# Fitting a nanobody to a LytTR regulator

How do you grip a protein surface where oily rings sit right beside charged and polar groups? A binder has to cover the former without leaving the latter short of partners. That is the problem posed by a LytTR family transcriptional regulator from Pinibacter, whose sequence here may be a single domain. The site is mostly strands and loops, and the binder is a 112-residue nanobody.

Target sequence: MKSYFFVRHNSMMHKVNFSEIVFIEGCRNYVKIHTQVNMFMSLANMKDLEDVLPGDQFIRIHKSFIVNVDKINLLSKNEVCINKQQCFPVGETFRDKVDSFISSNLI

Starting nanobody: EVQLVESGGGLVQAGGSLRLSCVASGIIVDLSALAWYRQPPGNERDWVATIVQEDLDYADSVKGRFTVSRDNAKNTLYLQMNSLEPEDTATYYCWDIVLRIWGQGTLVTVSS

Computed backbone of the complex, before any changes:
Amino acid sequence: MKSYFFVRHNSMMHKVNFSEIVFIEGCRNYVKIHTQVNMFMSLANMKDLEDVLPGDQFIRIHKSFIVNVDKINLLSKNEVCINKQQCFPVGETFRDKVDSFISSNLI
Amino acid sequence: EVQLVESGGGLVQAGGSLRLSCVASGIIVDLSALAWYRQPPGNERDWVATIVQEDLDYADSVKGRFTVSRDNAKNTLYLQMNSLEPEDTATYYCWDIVLRIWGQGTLVTVSS
């Protein structure tokens, strides 16, 4: 079971552990992988990353956003927030998935 | 330094229209993940709309009435608000999601 991948950064291959990832941003033909301290760009698309990343640790909430579930502190059908102030919109076609995630984790 | 500056708010009667502007500096609007939020008096900020690349997303309460657009030559994000209702009364904010930068806000008051 994979817990990391490598990304190219400044002519070197940088190891990125999945636990370091906060969110991933889609940018047409590439993605920006955001950690607490760095941002890495990769020639991958959101679908490829969604398939590689563990489905129990990451949720795609928008055409352009995948979020690490361990970093979420607020949730609604319209927004997913890491910290109270950084909130990502839930895309319309992703609402059912987010609703299911909420229902499965609500006590 | 990144700045977002909203304008275009004011007093309007129900059923009216307004266009809000968010002029950006230090970022390129066409390449940014930007959103409109609003804060009704005495309430929390609510999401209104988001534009990311070619994707536009709207809150259910404004869908069909509000339209987001960009003017790349002016580096400006717009919110066209039609069929305004008293419930739309709020301070409207422009927000850069990734950089976590708010504008100062522009007040919209919709009278019945």

Residues are numbered sequentially along each chain, not by an antibody scheme. All structures and binding outcomes here are computed, and none is measured. Each round makes one substitution in the template, the best design so far, and is judged against it.

## Charges in CDR2 and CDR3

What does Asp55→Leu do in CDR2? The binder's aspartate lies against target Lys63 and forms a salt bridge with it. The calculation strongly disfavors the substitution, and no reliable binding pose emerges. Leucine is similar in size but offers nothing to a positive charge, so the lost polarity is the likely cause.

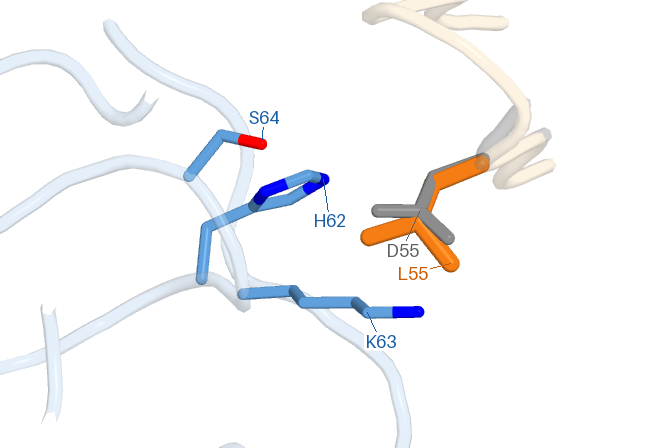
Asp55→Leu, overlaid on the template's pose near target His62, Lys63 and Ser64, with the old side chain gray, the new one orange and target residues blue. In every panel, a dashed line is a polar contact in that particular model; only those that persist from model to model count as bonds in the text.

How does the charge reversal Arg100→Asp fare in CDR3? The arginine rests against target Gln86. This change is heavily disfavored, leaving the model unsure where the nanobody sits. A short, charged carboxylate may be costly to strip of water here, though the contacts do not establish that.

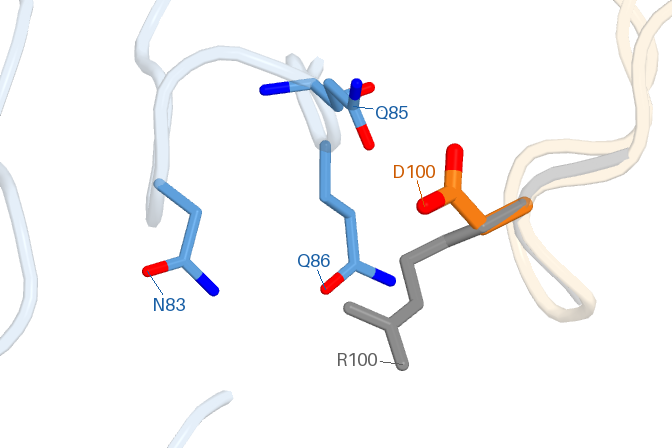
Arg100→Asp, overlaid on the template's pose beside target Asn83, Gln85 and Gln86.

What about Asp55→Glu, which lengthens the partner of target Lys63 by one carbon? The calculation has no real preference, so the template stays. Glutamate touches target His62 and Lys63 without the salt bridge, and binder Arg70 comes close to the like-charged target Arg28. Taken with leucine, this suggests that an acidic or polar group matters more than that particular bridge.

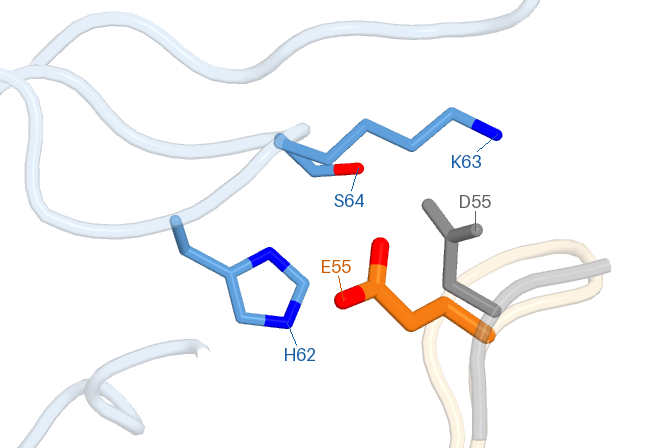
Asp55→Glu with target His62, Lys63 and Ser64.

## Contacts with the target's rings

What happens with Val98→His, where the CDR3 valine leans on target Phe23? The variant is strongly disfavored by the calculation and has no dependable pose. Histidine is both larger and more polar than valine, and either property could disturb a close nonpolar contact.

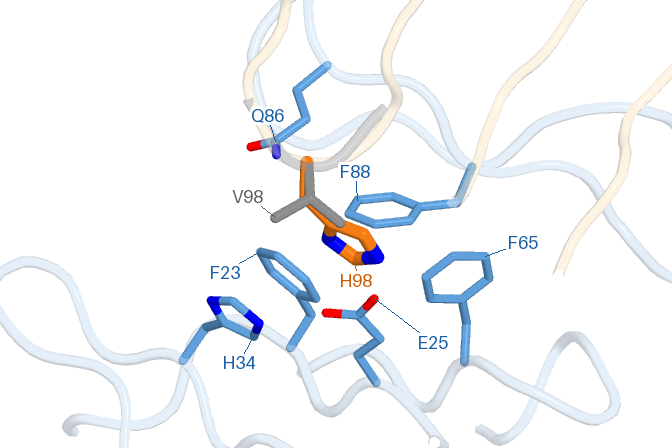
Val98→His, overlaid on the template's pose among target Phe23, Glu25, His34, Phe65, Gln86 and Phe88.

How does Val98→Phe, a nonpolar ring at that same contact with target Phe23, compare? It too is sharply disfavored, with no trustworthy placement of the binder. Since polar and nonpolar rings fare alike, limited room is the simplest explanation.

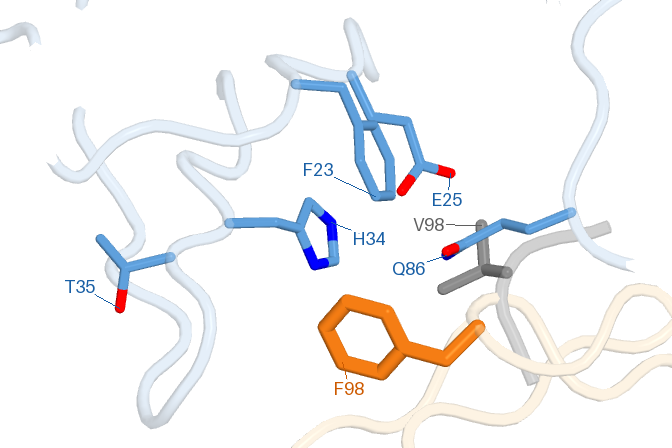
Val98→Phe with target Phe23, Glu25, His34, Thr35 and Gln86.

What does one extra carbon do in Val52→Ile? This CDR2 valine nestles against target His62 and Phe65. The calculation disfavors the change, and the pose becomes uncertain. Isoleucine keeps valine's branching and oily character, so the added length probably crowds the rings.

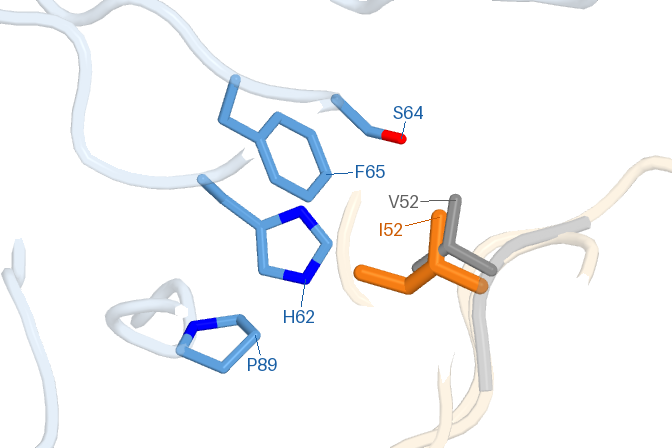
Val52→Ile with target His62, Ser64, Phe65 and Pro89.

And Thr50→Ser, which removes a methyl group from the CDR2 residue touching target Pro89? It is favored by the calculation and becomes the template. Serine still touches the proline, so the contacts alone do not explain the gain. Perhaps the smaller side chain lets the surfaces settle together while keeping a hydroxyl.

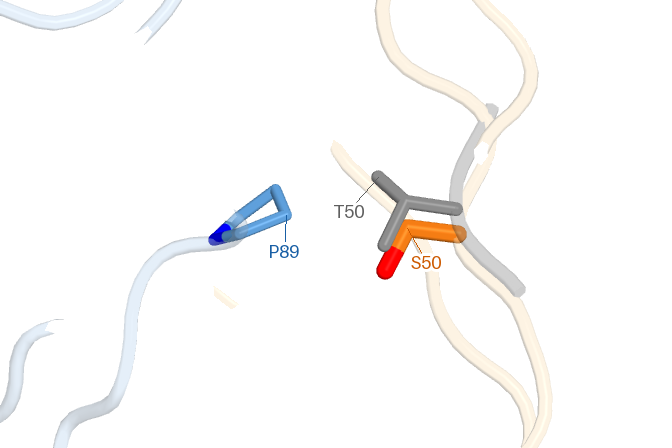
Thr50→Ser with target Pro89.

## CDR1 and the target's arginine loop

What follows from Asp30→Lys? In the template, this CDR1 aspartate makes a salt bridge with target Arg28. The calculation disfavors the reversal. Lysine finds no lasting contact, and binder Glu54 pairs with the arginine instead. That replacement apparently does not make up for putting a positive charge near another one.

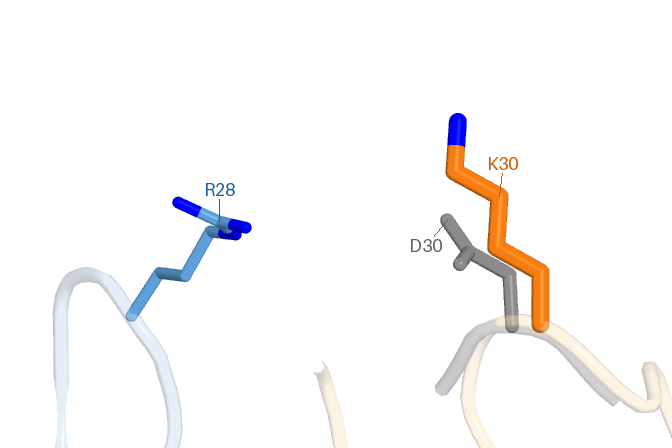
Asp30→Lys with target Arg28.

Next door, how does Leu31→Phe play out, given that the leucine only grazes target Arg28? The outcome is essentially unchanged, and leucine stays. The new ring does lie against the arginine, but this probably exposed contact seems to add little.

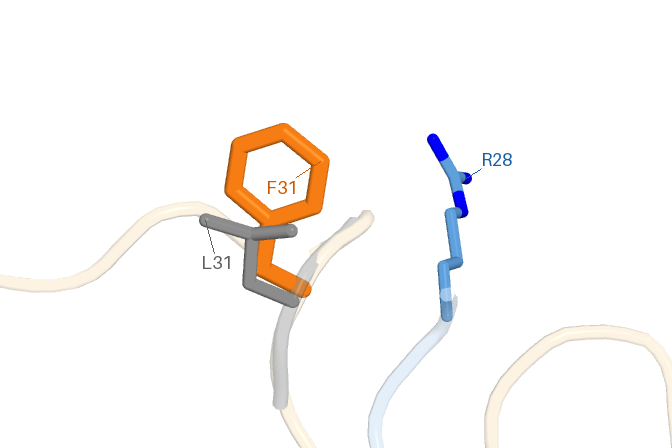
Leu31→Phe with target Arg28.

## The central patch of CDR2 and CDR3

What does Val52→Tyr make of the valine's place against target His62 and Phe65? The calculation comes down hard against it and yields no convincing pose. Aromatic rings can stack well, but they need space, and isoleucine has already suggested that there is little here.

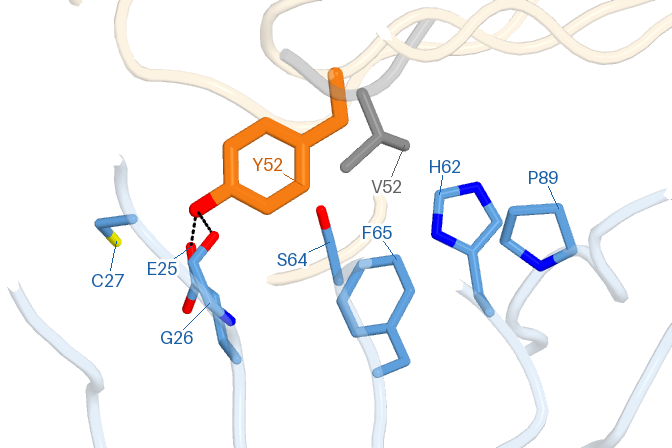
Val52→Tyr with target Glu25, Gly26, Cys27, His62, Ser64, Phe65 and Pro89.

What if the side chain is removed, as in Val98→Gly? In the current template, the valine touches target Phe23 and its backbone hydrogen-bonds to target Gln86. Glycine is strongly disfavored, and the binder has no well-defined position. It likely leaves a gap beside the ring and loosens the backbone that makes the hydrogen bond.

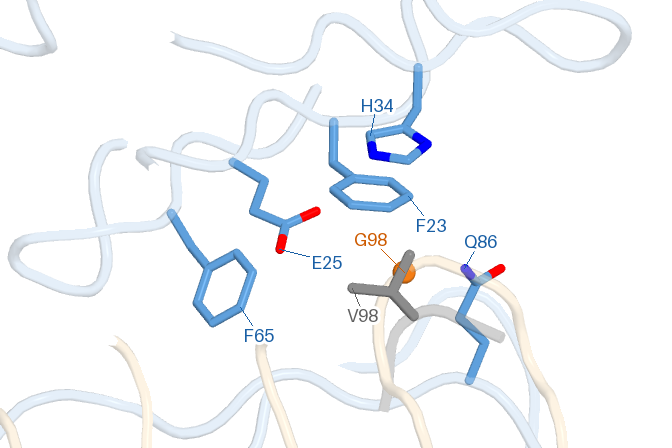
Val98→Gly with target Phe23, Glu25, His34, Phe65 and Gln86.

How about Val98→Thr, which swaps a methyl for a hydroxyl in the residue meeting target Phe23 and Gln86? This is disfavored too, though less severely. Threonine keeps the Phe23 contact but loses the backbone hydrogen bond, while binder Glu54 gains a salt bridge with target Arg28. Across the variants here, valine's shape seems to matter most, with its nonpolar surface contributing as well.

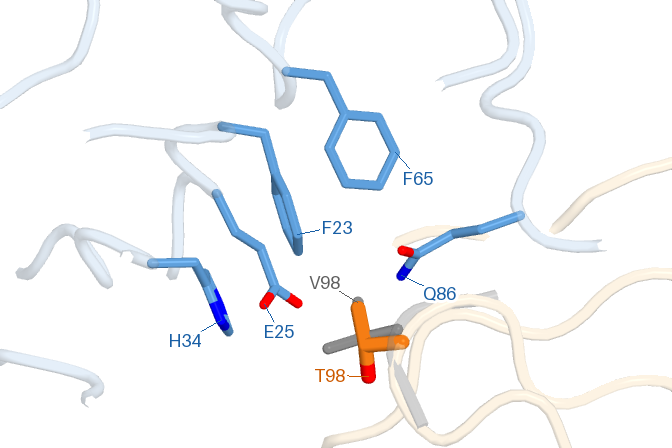
Val98→Thr with target Phe23, Glu25, His34, Phe65 and Gln86.

What comes of Asp57→Trp, at a CDR2 aspartate that hydrogen-bonds to target His62? The calculation strongly disfavors it and cannot place the nanobody with confidence. Tryptophan removes the carboxylate and adds considerable bulk, and this round cannot separate the two effects.

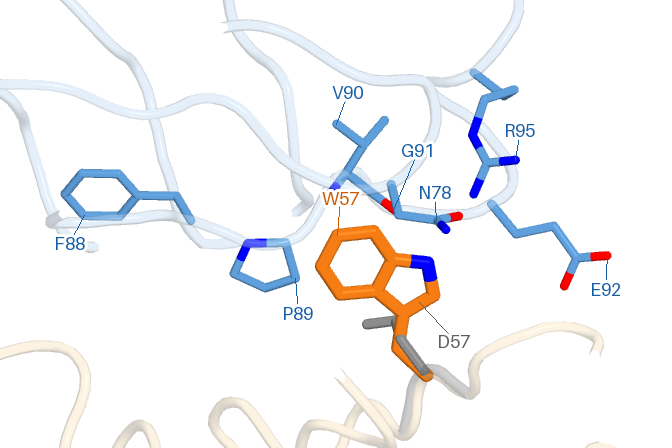
Asp57→Trp, overlaid on the template's pose near target Asn78, Phe88, Pro89, Val90, Gly91, Glu92 and Arg95.

## Around the target's glutamines and proline

How does Arg100→Thr change things where the arginine meets target Gln86? The calculation favors it, and threonine joins Ser50 in the template. The new residue still touches Gln86. Because aspartate was disfavored here, neither shortening the side chain nor removing its positive charge seems sufficient. A compact, neutral polar group may simply suit the glutamine better.

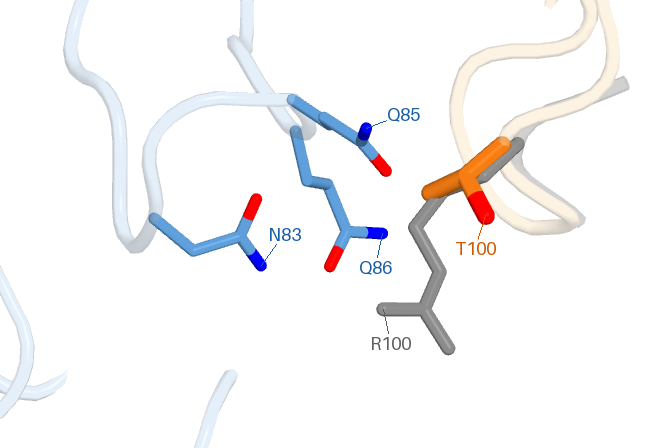
Arg100→Thr with target Asn83, Gln85 and Gln86.

What does Ser50→Val do at the contact with target Pro89? It is strongly disfavored by the calculation. Valine still touches the proline, but other links disappear: the hydrogen bond from binder Gln53 to target Ser64, the salt bridge from binder Asp60 to target Lys77, and the backbone hydrogen bond from binder Ile97 to target Gln86. Such scattered losses suggest that a branched side chain with no hydroxyl shifts the whole binder.

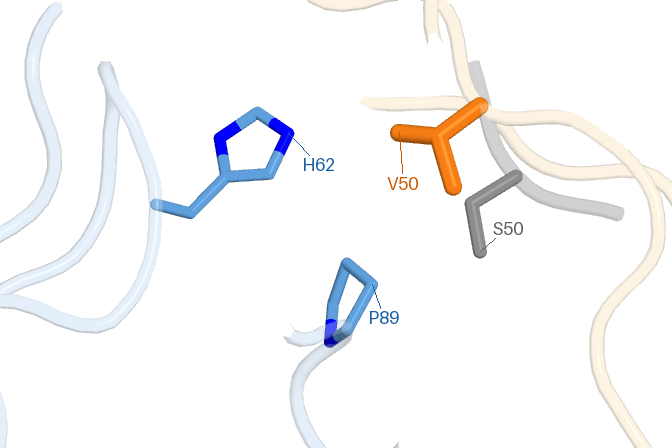
Ser50→Val with target His62 and Pro89.

How does the flexible chain of Val52→Met fare where valine meets target His62 and Phe65? Methionine is heavily disfavored, and the predicted pose is unreliable. Every replacement tried here is larger than valine, which points to a tight space that flexibility cannot overcome.

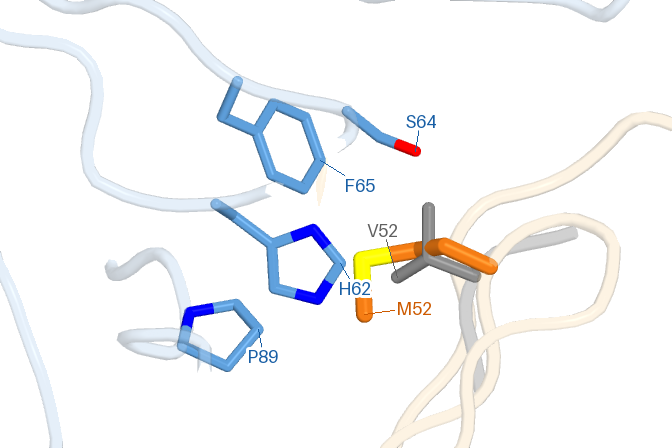
Val52→Met with target His62, Ser64, Phe65 and Pro89.

What is the effect of Trp95→Asn, at the CDR3 tryptophan lying against target Gln85? The calculation strongly favors it, making this the new template. Asparagine itself scarcely reaches Gln85. However, binder Thr100 now touches Gln85 and hydrogen-bonds to target Gln86, and binder Trp102 hydrogen-bonds to the Gln85 backbone. The large ring may have been holding these neighbors away from their partners.

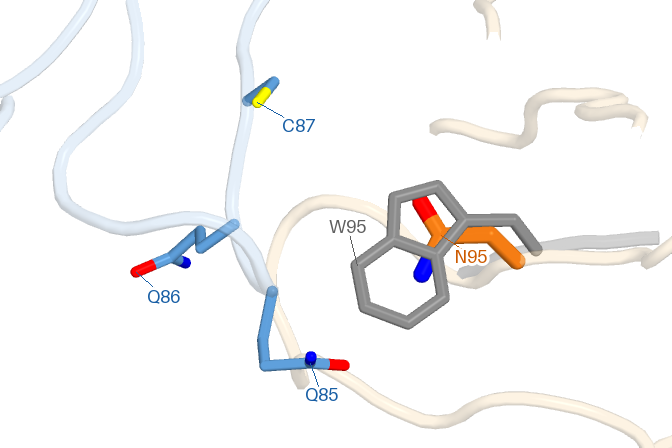
Trp95→Asn with target Gln85, Gln86 and Cys87.

What happens when Ser50→Asp puts a charge in the position touching target Pro89? The result is strongly disfavored. The proline contact survives, but binder Tyr37 and Trp47 no longer pack against target Glu79, and binder Asp55 loses touch with target His62. A carboxylate is probably hard to bury beside proline, consistent with a preference here for a small, neutral hydroxyl.

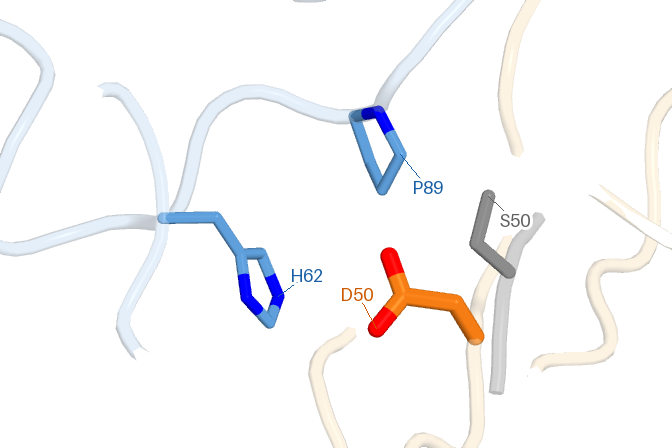
Ser50→Asp with target His62 and Pro89.

## The edge of CDR2

What does Leu56→Thr do at a residue with no persistent target contact? The calculation is indifferent, and the template keeps leucine. Threonine makes no lasting contact either, although a salt bridge seen in the starting design, between binder Lys63 and target Glu92, returns. This side chain probably lies outside the working interface.

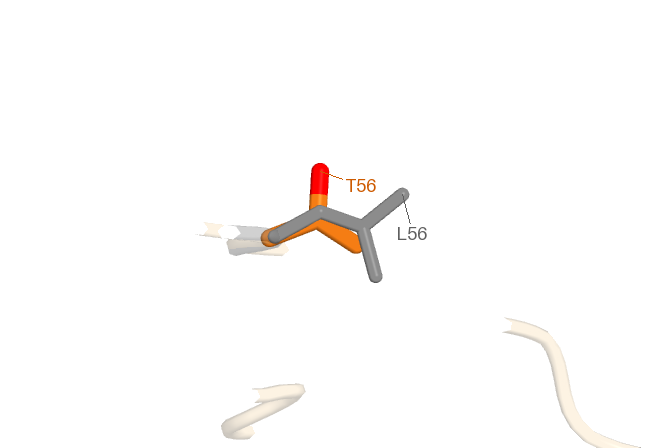
Leu56→Thr, with no target residue near enough to be shown.

## What this target wants

The best design carries Thr50→Ser + Trp95→Asn + Arg100→Thr. The calculation strongly favors it over the starting nanobody and models its interface with confidence.

Final nanobody: EVQLVESGGGLVQAGGSLRLSCVASGIIVDLSALAWYRQPPGNERDWVASIVQEDLDYADSVKGRFTVSRDNAKNTLYLQMNSLEPEDTATYYCNDIVLTIWGQGTLVTVSS

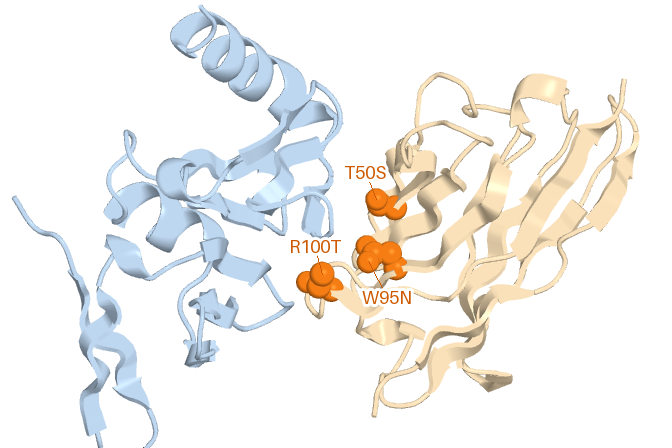
The final complex, with the target pale blue, the binder pale orange and the side chains that differ from the start as orange spheres.

At the center, the predictions favor compact nonpolar side chains. Binder Val52 fits against target His62 and Phe65, and binder Val98 against target Phe23, Glu25 and Phe65. Binder Ile97, never varied, covers target Phe88. Beside target Pro89, binder position 50 does best as serine, which is small, neutral and polar.

Around that center, the predictions favor matched polar partners. Binder position 55 takes an acid near target Lys63, Asp57 hydrogen-bonds to target His62, and aspartate is preferred to lysine at binder position 30, near target Arg28. By target Gln85 and Gln86, the preferred binder residues are the modest, uncharged Asn95 and Thr100, which appear to let Thr100 and Trp102 form hydrogen bonds.

Other modelled contacts go untested. Binder Tyr37 and Trp47 meet target Glu79, binder Arg45 bonds to target Gln85, binder Gln53 bonds to target Gly26 and Ser64, and binder Asp60 pairs with target Lys77.

The predictions argue against extra bulk at binder positions 52 and 98, glycine or threonine at 98, valine at 50, aspartate at 50 or 100, and hydrophobic replacements for the acids at 55 and 57. The changes tried at 31 and 56 make little difference. Every favored substitution makes a side chain smaller while leaving it polar and neutral, which suggests that this site rewards a close, uncrowded fit.